# Design review: an antibody Fv against an RNHCP domain-containing protein

The target was an RNHCP domain-containing protein from Syntrophomonadaceae.

Target sequence, possibly a single domain: MLKPEGVKLSIQCPACKRSSEEYSWTMKTAAMFSIGEDTCPGVLQVMLATLDGEGEYFDGYRMVCPRCHNGVNFDEIQLPAEEEIRAYAEAAGEEYRNLWL

Starting Fv, with heavy (H:) and light (L:) chains each numbered sequentially: VH: EVQLLESGGGLVQPGGSLRLSCAASGITLIPHAIDYWVRQAPGKGLEWIGSIIGSGSTKTYYADSAKGRFTISRDNSKNTLYLQMNSLRAEDTAVYYCARAWLTFGKPRFLWGQGTLVTVSS VL: DIQMTQSPSSLSASVGDRVTITCQASESISSKKLAWYQQKPGKAPKLLIYRASTLQSGVPSRFSGSGSGTDFTLTISSLQPEDFATYYCQQPISTKRKSSTFGGGTKVEIK

A model of the two together, with the target as the first chain:
Amino acid sequence: MLKPEGVKLSIQCPACKRSSEEYSWTMKTAAMFSIGEDTCPGVLQVMLATLDGEGEYFDGYRMVCPRCHNGVNFDEIQLPAEEEIRAYAEAAGEEYRNLWL
Amino acid sequence: EVQLLESGGGLVQPGGSLRLSCAASGITLIPHAIDYWVRQAPGKGLEWIGSIIGSGSTKTYYADSAKGRFTISRDNSKNTLYLQMNSLRAEDTAVYYCARAWLTFGKPRFLWGQGTLVTVSS
Amino acid sequence: DIQMTQSPSSLSASVGDRVTITCQASESISSKKLAWYQQKPGKAPKLLIYRASTLQSGVPSRFSGSGSGTDFTLTISSLQPEDFATYYCQQPISTKRKSSTFGGGTKVEIK
């Protein structure tokens, strides 16, 4: 179990307007889209690549809201503040930052 | 033992068609990567042909020299990338490479195939 | 489309020489979007440098990259026999540009 401890990062669903932790988004997304053998990256990894100007590796990344189960494109979410994302990533650790499910 | 291997090259007349394949072994062609087709005419430099990106609705991008004539696709069940070439011209004569770029632990990685020769001649 | 102009197109050098190859983009590009490749006859290109200045794993430390904006440089500090090859710069695909461009190449030959 790799759930980050001590910090949380919330993402608002553009469809239902409810917020959920990044971890919950990642787990729900992987449950819907992973085809096995670690083929679905975590949402945090996509956020970090985007902030670093290398988001094209994950272009067209789709996510699934853990509450309403709607699929949303990564481009549709309002990203949390960069500082908040980076603090969360540091607390989560390198293994979680590079998680593939 | 991770490899990309192109196949399907050969001799074709101008106006003809050819489909190149790029089979991956030792690695799954995951959709969260950037796949490239790059060609090299005899004695010349490298030329980007196009790329395929995306995990759901894939996006393809083409060099001007390829637009309207070439189509890139992937078949995950066969672990294979394709280049469909139509309306071939003499200037399309080249070695065609496939390549894959992906992030692992925040670092880009590149893998190239060995290339397949396409000759367009009457 | 960006034009990538490499200089020189060829050069002759001896083992032990310091070699400098330049790549000029027709417009400013991010330093994260510049790569250098080595290609030997009959072989596929091999990535040397990514993000303008970061060495790929397994590449000898005599290779280095520098530059920003429009002007980028690949340097070989002490040329070795295995370094005689053709070198290419590349602007890889990105969401902003949606294309990629290679430089024309620089052939490094034995003097």

Nothing here was measured; all structures and effects on binding were predicted.

## 1. H:p.Gly56Pro

H:Gly56, in CDR-H2, had no lasting contact with the target. With proline there, the predicted grip on the target tightened relative to the starting design, and this mutant became the baseline.

The ring rested against target Phe33 and Arg62. H:Ile53 also reached target Glu56, while H:Lys59 stopped packing against target Asp59. Proline probably helped by supplying nonpolar surface and restraining a flexible loop.

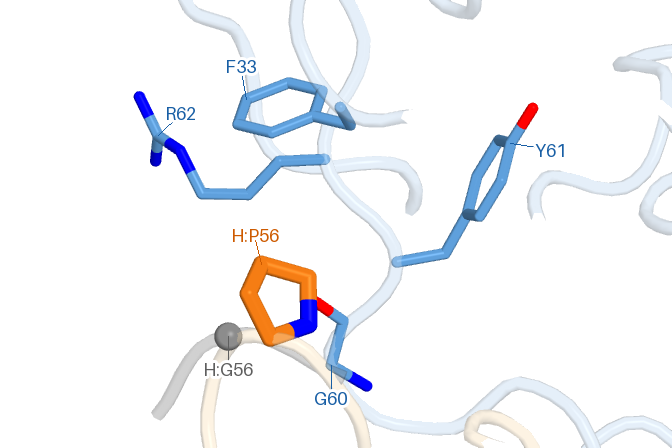
H:p.Gly56Pro, with the old residue in gray, the new one in orange, and target Phe33, Gly60, Tyr61 and Arg62 in blue. The close-ups each come from a single predicted structure, whose polar contacts are dashed; the description keeps to bonds found in a majority of the models.

## 2. L:p.Ser94Asp

L:Ser94, in CDR-L3, only grazed target Glu56. Relative to the baseline, aspartate lowered the predicted affinity, and serine was retained.

The new carboxylate lay near that of target Glu56, so repulsion between like charges may have contributed. A contact gained between H:Leu29 and target Ile35 evidently did not compensate.

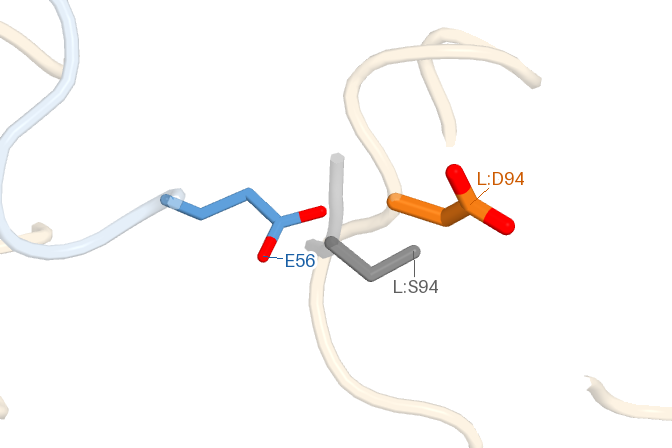
L:p.Ser94Asp beside target Glu56.

## 3. L:p.Lys33His

L:Lys33, in CDR-L1, hydrogen-bonded to the backbone of target Gly53 and formed a salt bridge with target Glu56. Against the baseline, modelled binding with histidine was stronger, and the replacement was carried forward.

Histidine kept the bond to target Gly53, and it both hydrogen-bonded to target Glu56 and lay against it. L:Lys32 gained contact with target Glu54, while H:Ile53 lost its contact with target Glu56. A compact polar ring may have suited this site better than a flexible charged chain because it combined packing with hydrogen bonding.

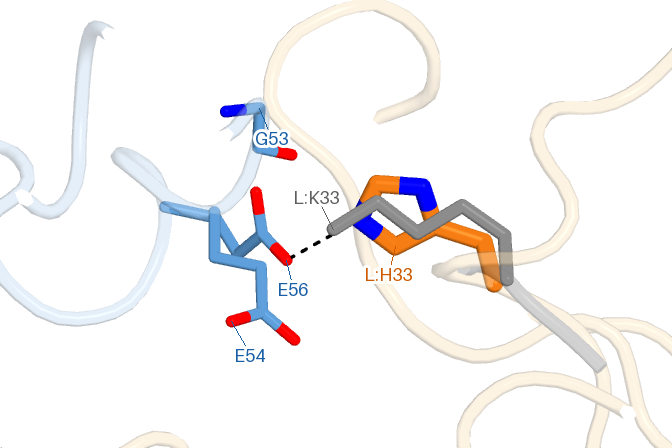
L:p.Lys33His with target Gly53, Glu54 and Glu56.

## 4. H:p.Ile53Leu

H:Ile53, in CDR-H2, sat against target Asp59. The leucine mutant was predicted to bind less strongly and was set aside.

Leucine still met target Asp59, but contacts along the loop shifted. H:Ser55 lost its backbone hydrogen bond to that residue, and H:Pro56 exchanged target Phe33 and Arg62 for Gly60. H:Ser57 gained packing and a hydrogen bond with target Asp59. Isoleucine's branch close to the backbone may have supported a more favorable loop shape.

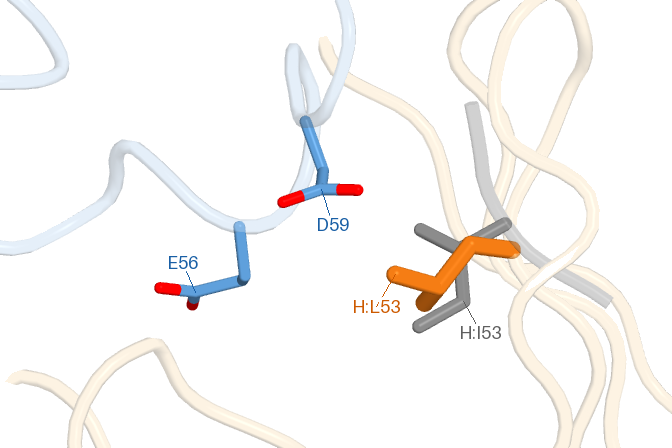
H:p.Ile53Leu with target Glu56 and Asp59.

## 5. L:p.Ser94Val

Valine was substituted for L:Ser94, which lightly touched target Glu56. In silico, this lowered affinity, and the baseline stood.

Valine made similarly little contact, and L:His33 no longer packed against target Glu56, although H:Lys59 gained a salt bridge to target Asp59. Since both aspartate and valine fared worse, charge alone could not explain the preference. A small, neutral, polar residue seemed to suit this position.

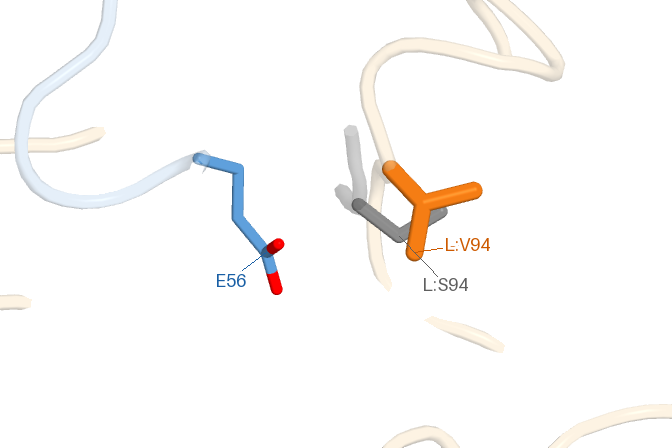
L:p.Ser94Val beside target Glu56.

## 6. H:p.Leu103Ile

H:Leu103, in CDR-H3, nestled against target Tyr57 and Phe58. On replacement with isoleucine, computed binding worsened greatly, so leucine stayed.

Isoleucine reached only target Tyr57. H:Ser57 lost its backbone bond to target Gly60, and L:Thr95 traded part of its hydrogen bonding with target Glu56 for packing against Gly55 and Glu56. Moving the branch point probably spoiled the fit against the aromatic rings and disturbed other loops.

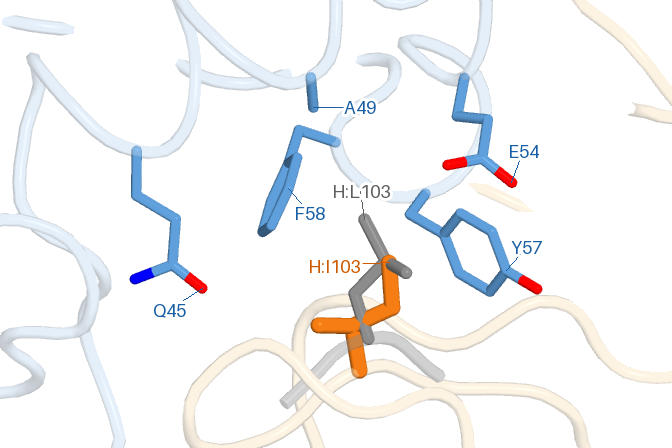
H:p.Leu103Ile with target Gln45, Ala49, Glu54, Tyr57 and Phe58.

## 7. H:p.Pro56Gly

This replacement restored glycine at H:Pro56, which by then contacted target Phe33, Tyr61 and Arg62. The modelled grip loosened, and proline remained in the baseline.

Glycine made no persistent contact. The backbone bonds from H:Ser55 to target Asp59 and from H:Ser57 to target Gly60 disappeared, as did packing between the latter pair, though H:Lys59 gained a salt bridge to target Asp59. This supported the idea that proline also held its neighbors in position.

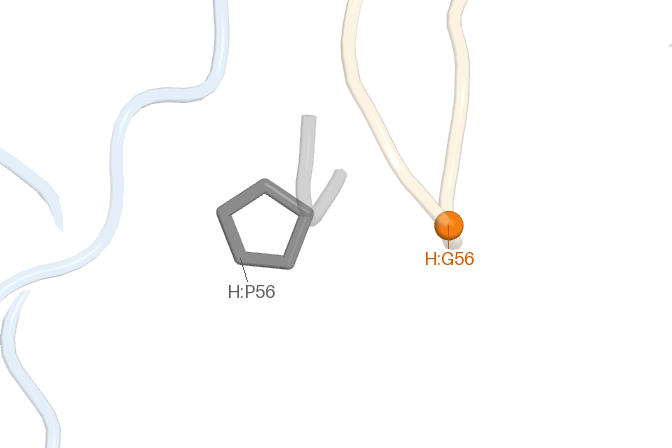
H:p.Pro56Gly, with the old binder laid onto the new pose and no target residue near enough to draw.

## 8. H:p.Leu103Trp

Tryptophan took the place of H:Leu103, which lay against target Tyr57 and Phe58. Relative to the baseline, predicted affinity was sharply lowered, and the mutant was dropped.

No reliable bound arrangement emerged, so its contacts could not be assessed. Together with the isoleucine result, this suggested that the site needed leucine's particular size and shape as well as its hydrophobicity.

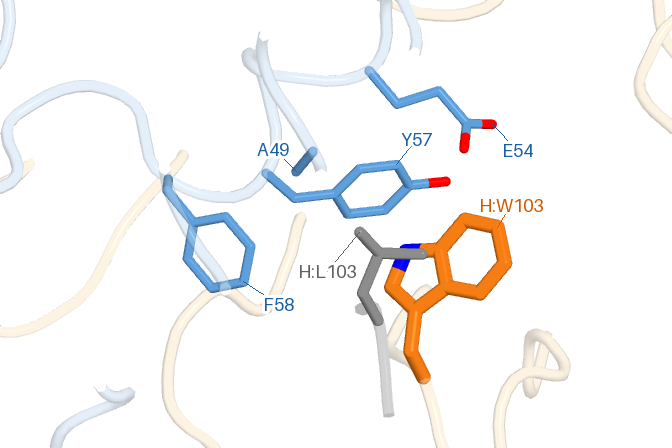
H:p.Leu103Trp laid onto the earlier design's pose, with target Ala49, Glu54, Tyr57 and Phe58.

## 9. H:p.Ser55Glu

H:Ser55, in CDR-H2, shared a backbone hydrogen bond with target Asp59. With glutamate, computed binding was weaker than the baseline's, and serine was kept.

The glutamate backbone bonded to those of target Asp59 and Tyr61, but H:His32 lost its packing against target Tyr61. That loss, or the cost of bringing negative charge toward an acidic surface, may have outweighed the added bond.

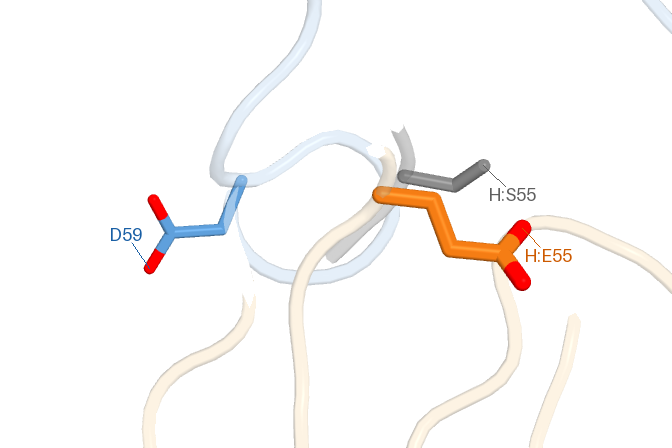
H:p.Ser55Glu beside target Asp59.

## 10. L:p.Thr95Val

L:Thr95, in CDR-L3, hydrogen-bonded with both the backbone and the side chain of target Glu56. The valine mutant was predicted to bind about as strongly, and the baseline was unchanged.

Valine kept the bond made by its own backbone and packed against target Gly55 and Glu56. Packing by this similarly shaped side chain apparently made up for the missing hydroxyl.

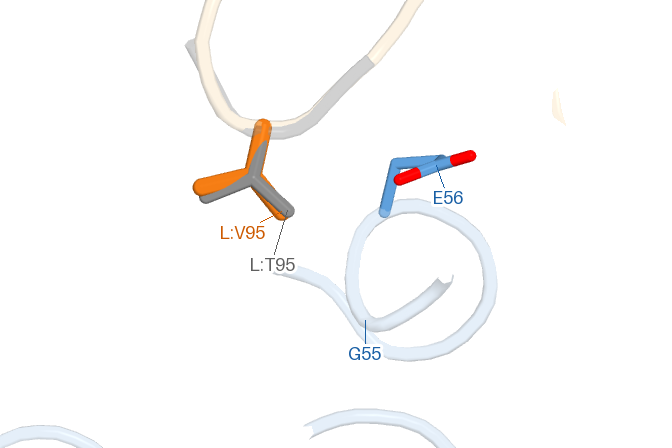
L:p.Thr95Val with target Gly55 and Glu56.

## 11. H:p.Pro108Ile

H:Pro108, in CDR-H3, made only glancing contact with target Tyr57. In silico, isoleucine raised affinity, and this mutant became the baseline.

Isoleucine packed against target Tyr57, and H:Lys59 gained a salt bridge to target Asp59. That bridge had also appeared in mutants that fared worse, so better nonpolar coverage of the tyrosine was the likelier explanation.

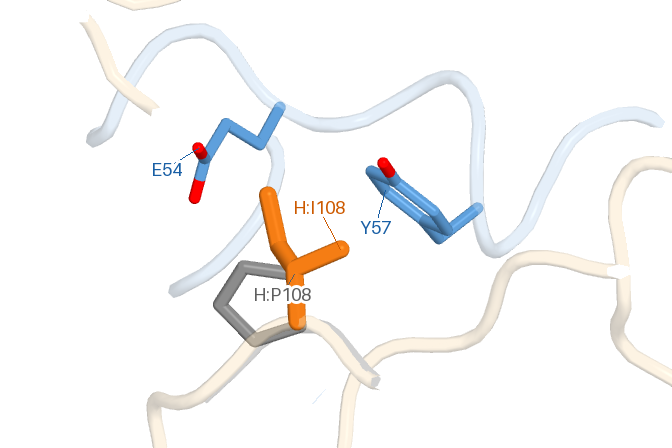
H:p.Pro108Ile with target Glu54 and Tyr57.

## 12. H:p.Ala33Arg

H:Ala33, in CDR-H1, had no consistent contact with the target. On replacement with arginine, predicted binding improved, and the change joined the baseline.

Arginine merely brushed target Tyr57, so the contacts did not explain the gain. Longer-range attraction to the acidic target surface was one possibility.

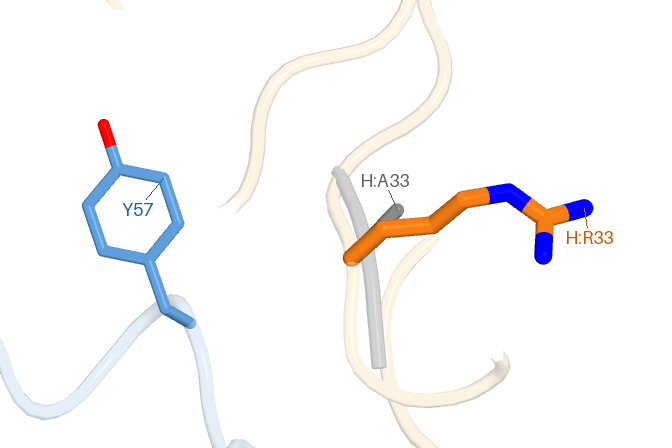
H:p.Ala33Arg beside target Tyr57.

## 13. H:p.Pro31Ser

H:Pro31, in CDR-H1, rested on target Ile35 and Thr39. The serine mutant's predicted grip loosened, and proline was retained.

Serine hydrogen-bonded to the backbone of target Thr39 but lacked the ring's packing, and H:Pro56 lost contact with target Phe33. The new polar bond was probably a poor trade for nonpolar contact and loop rigidity.

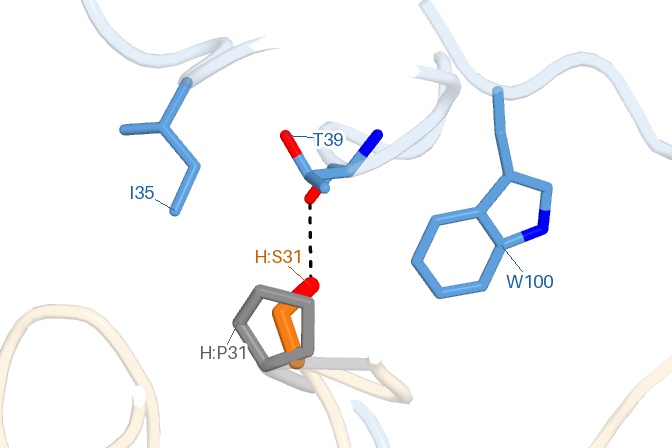
H:p.Pro31Ser with target Ile35, Thr39 and Trp100.

## 14. H:p.Ala101Phe

H:Ala101, in CDR-H3, scarcely reached target Tyr57. Relative to the baseline, phenylalanine lowered the computed affinity by a wide margin and was not adopted.

The mutant could not be placed on the target with confidence, leaving no contacts to interpret. The large ring may have crowded the interface or distorted its own loop.

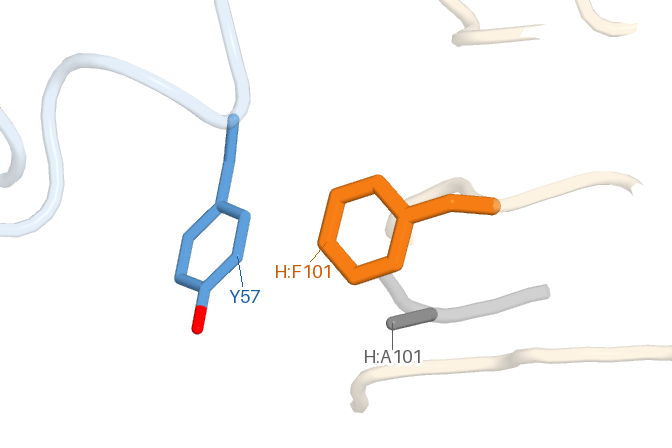
H:p.Ala101Phe beside target Tyr57.

## 15. H:p.Gly54Asp

H:Gly54, in CDR-H2, made faint contact with target Asp59. Against the baseline, predicted binding with aspartate was far weaker, and glycine stayed.

The modelled complex was too uncertain to show why. Repulsion from target Asp59, lack of room for a side chain, or a backbone shape that favored glycine could each have contributed.

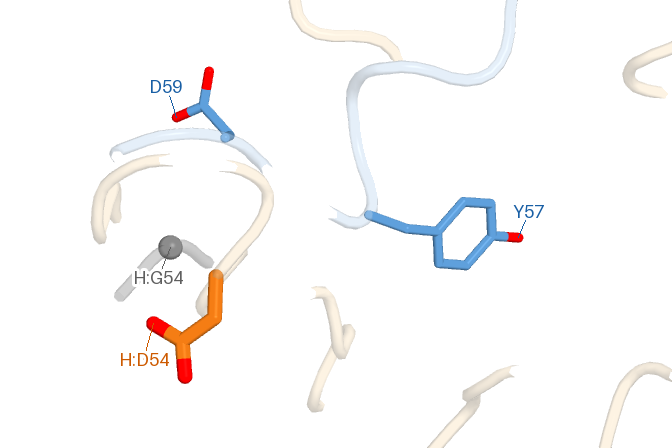
H:p.Gly54Asp laid onto the earlier design's pose, with target Tyr57 and Asp59.

## The resulting design

The best design was mutant 12, which carried H:p.Ala33Arg/H:p.Gly56Pro/H:p.Pro108Ile/L:p.Lys33His. Its predicted binding was far better than that of the starting Fv, and its interface was modelled with confidence.

Final sequence: VH: EVQLLESGGGLVQPGGSLRLSCAASGITLIPHRIDYWVRQAPGKGLEWIGSIIGSPSTKTYYADSAKGRFTISRDNSKNTLYLQMNSLRAEDTAVYYCARAWLTFGKIRFLWGQGTLVTVSS VL: DIQMTQSPSSLSASVGDRVTITCQASESISSKHLAWYQQKPGKAPKLLIYRASTLQSGVPSRFSGSGSGTDFTLTISSLQPEDFATYYCQQPISTKRKSSTFGGGTKVEIK

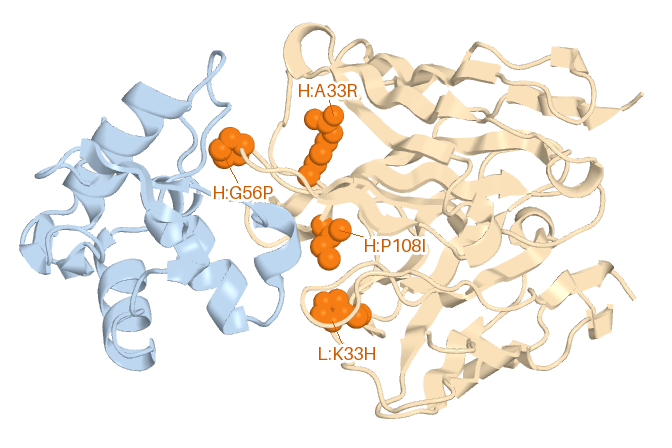
The final complex, with the target in pale blue, the binder in pale orange, and side chains that differ from the start as orange spheres.

## What this target wanted from a binder

The predictions favored closely fitted aliphatic side chains around target Tyr57, supplied by H:Leu103 and H:Ile108 alongside the untested H:Ile34. They also favored H:Pro31 against target Ile35 and Thr39, and H:Pro56 against target Phe33, Tyr61 and Arg62. H:Ile53, H:Gly54 and H:Ser55 were preferred in the loop that paired with the backbone of target Asp59 and Gly60.

At target Glu56, the models favored the polar ring of L:His33 and the small L:Ser94, while L:Thr95 tolerated valine. H:Arg33 helped for reasons that remained unclear. Other contacts were never varied, including H:Leu29 with target Ile35, H:Ile30 and H:His32 with target Trp100, H:Phe105 with target Glu94 and Asn98, and L:Lys32 and L:Arg51 with target Glu54.

The predictions argued against adding acidic residues near target Glu56 or Asp59, putting large aromatics in place of H:Ala101 or H:Leu103, removing H:Pro31 or H:Pro56, and treating leucine and isoleucine as interchangeable.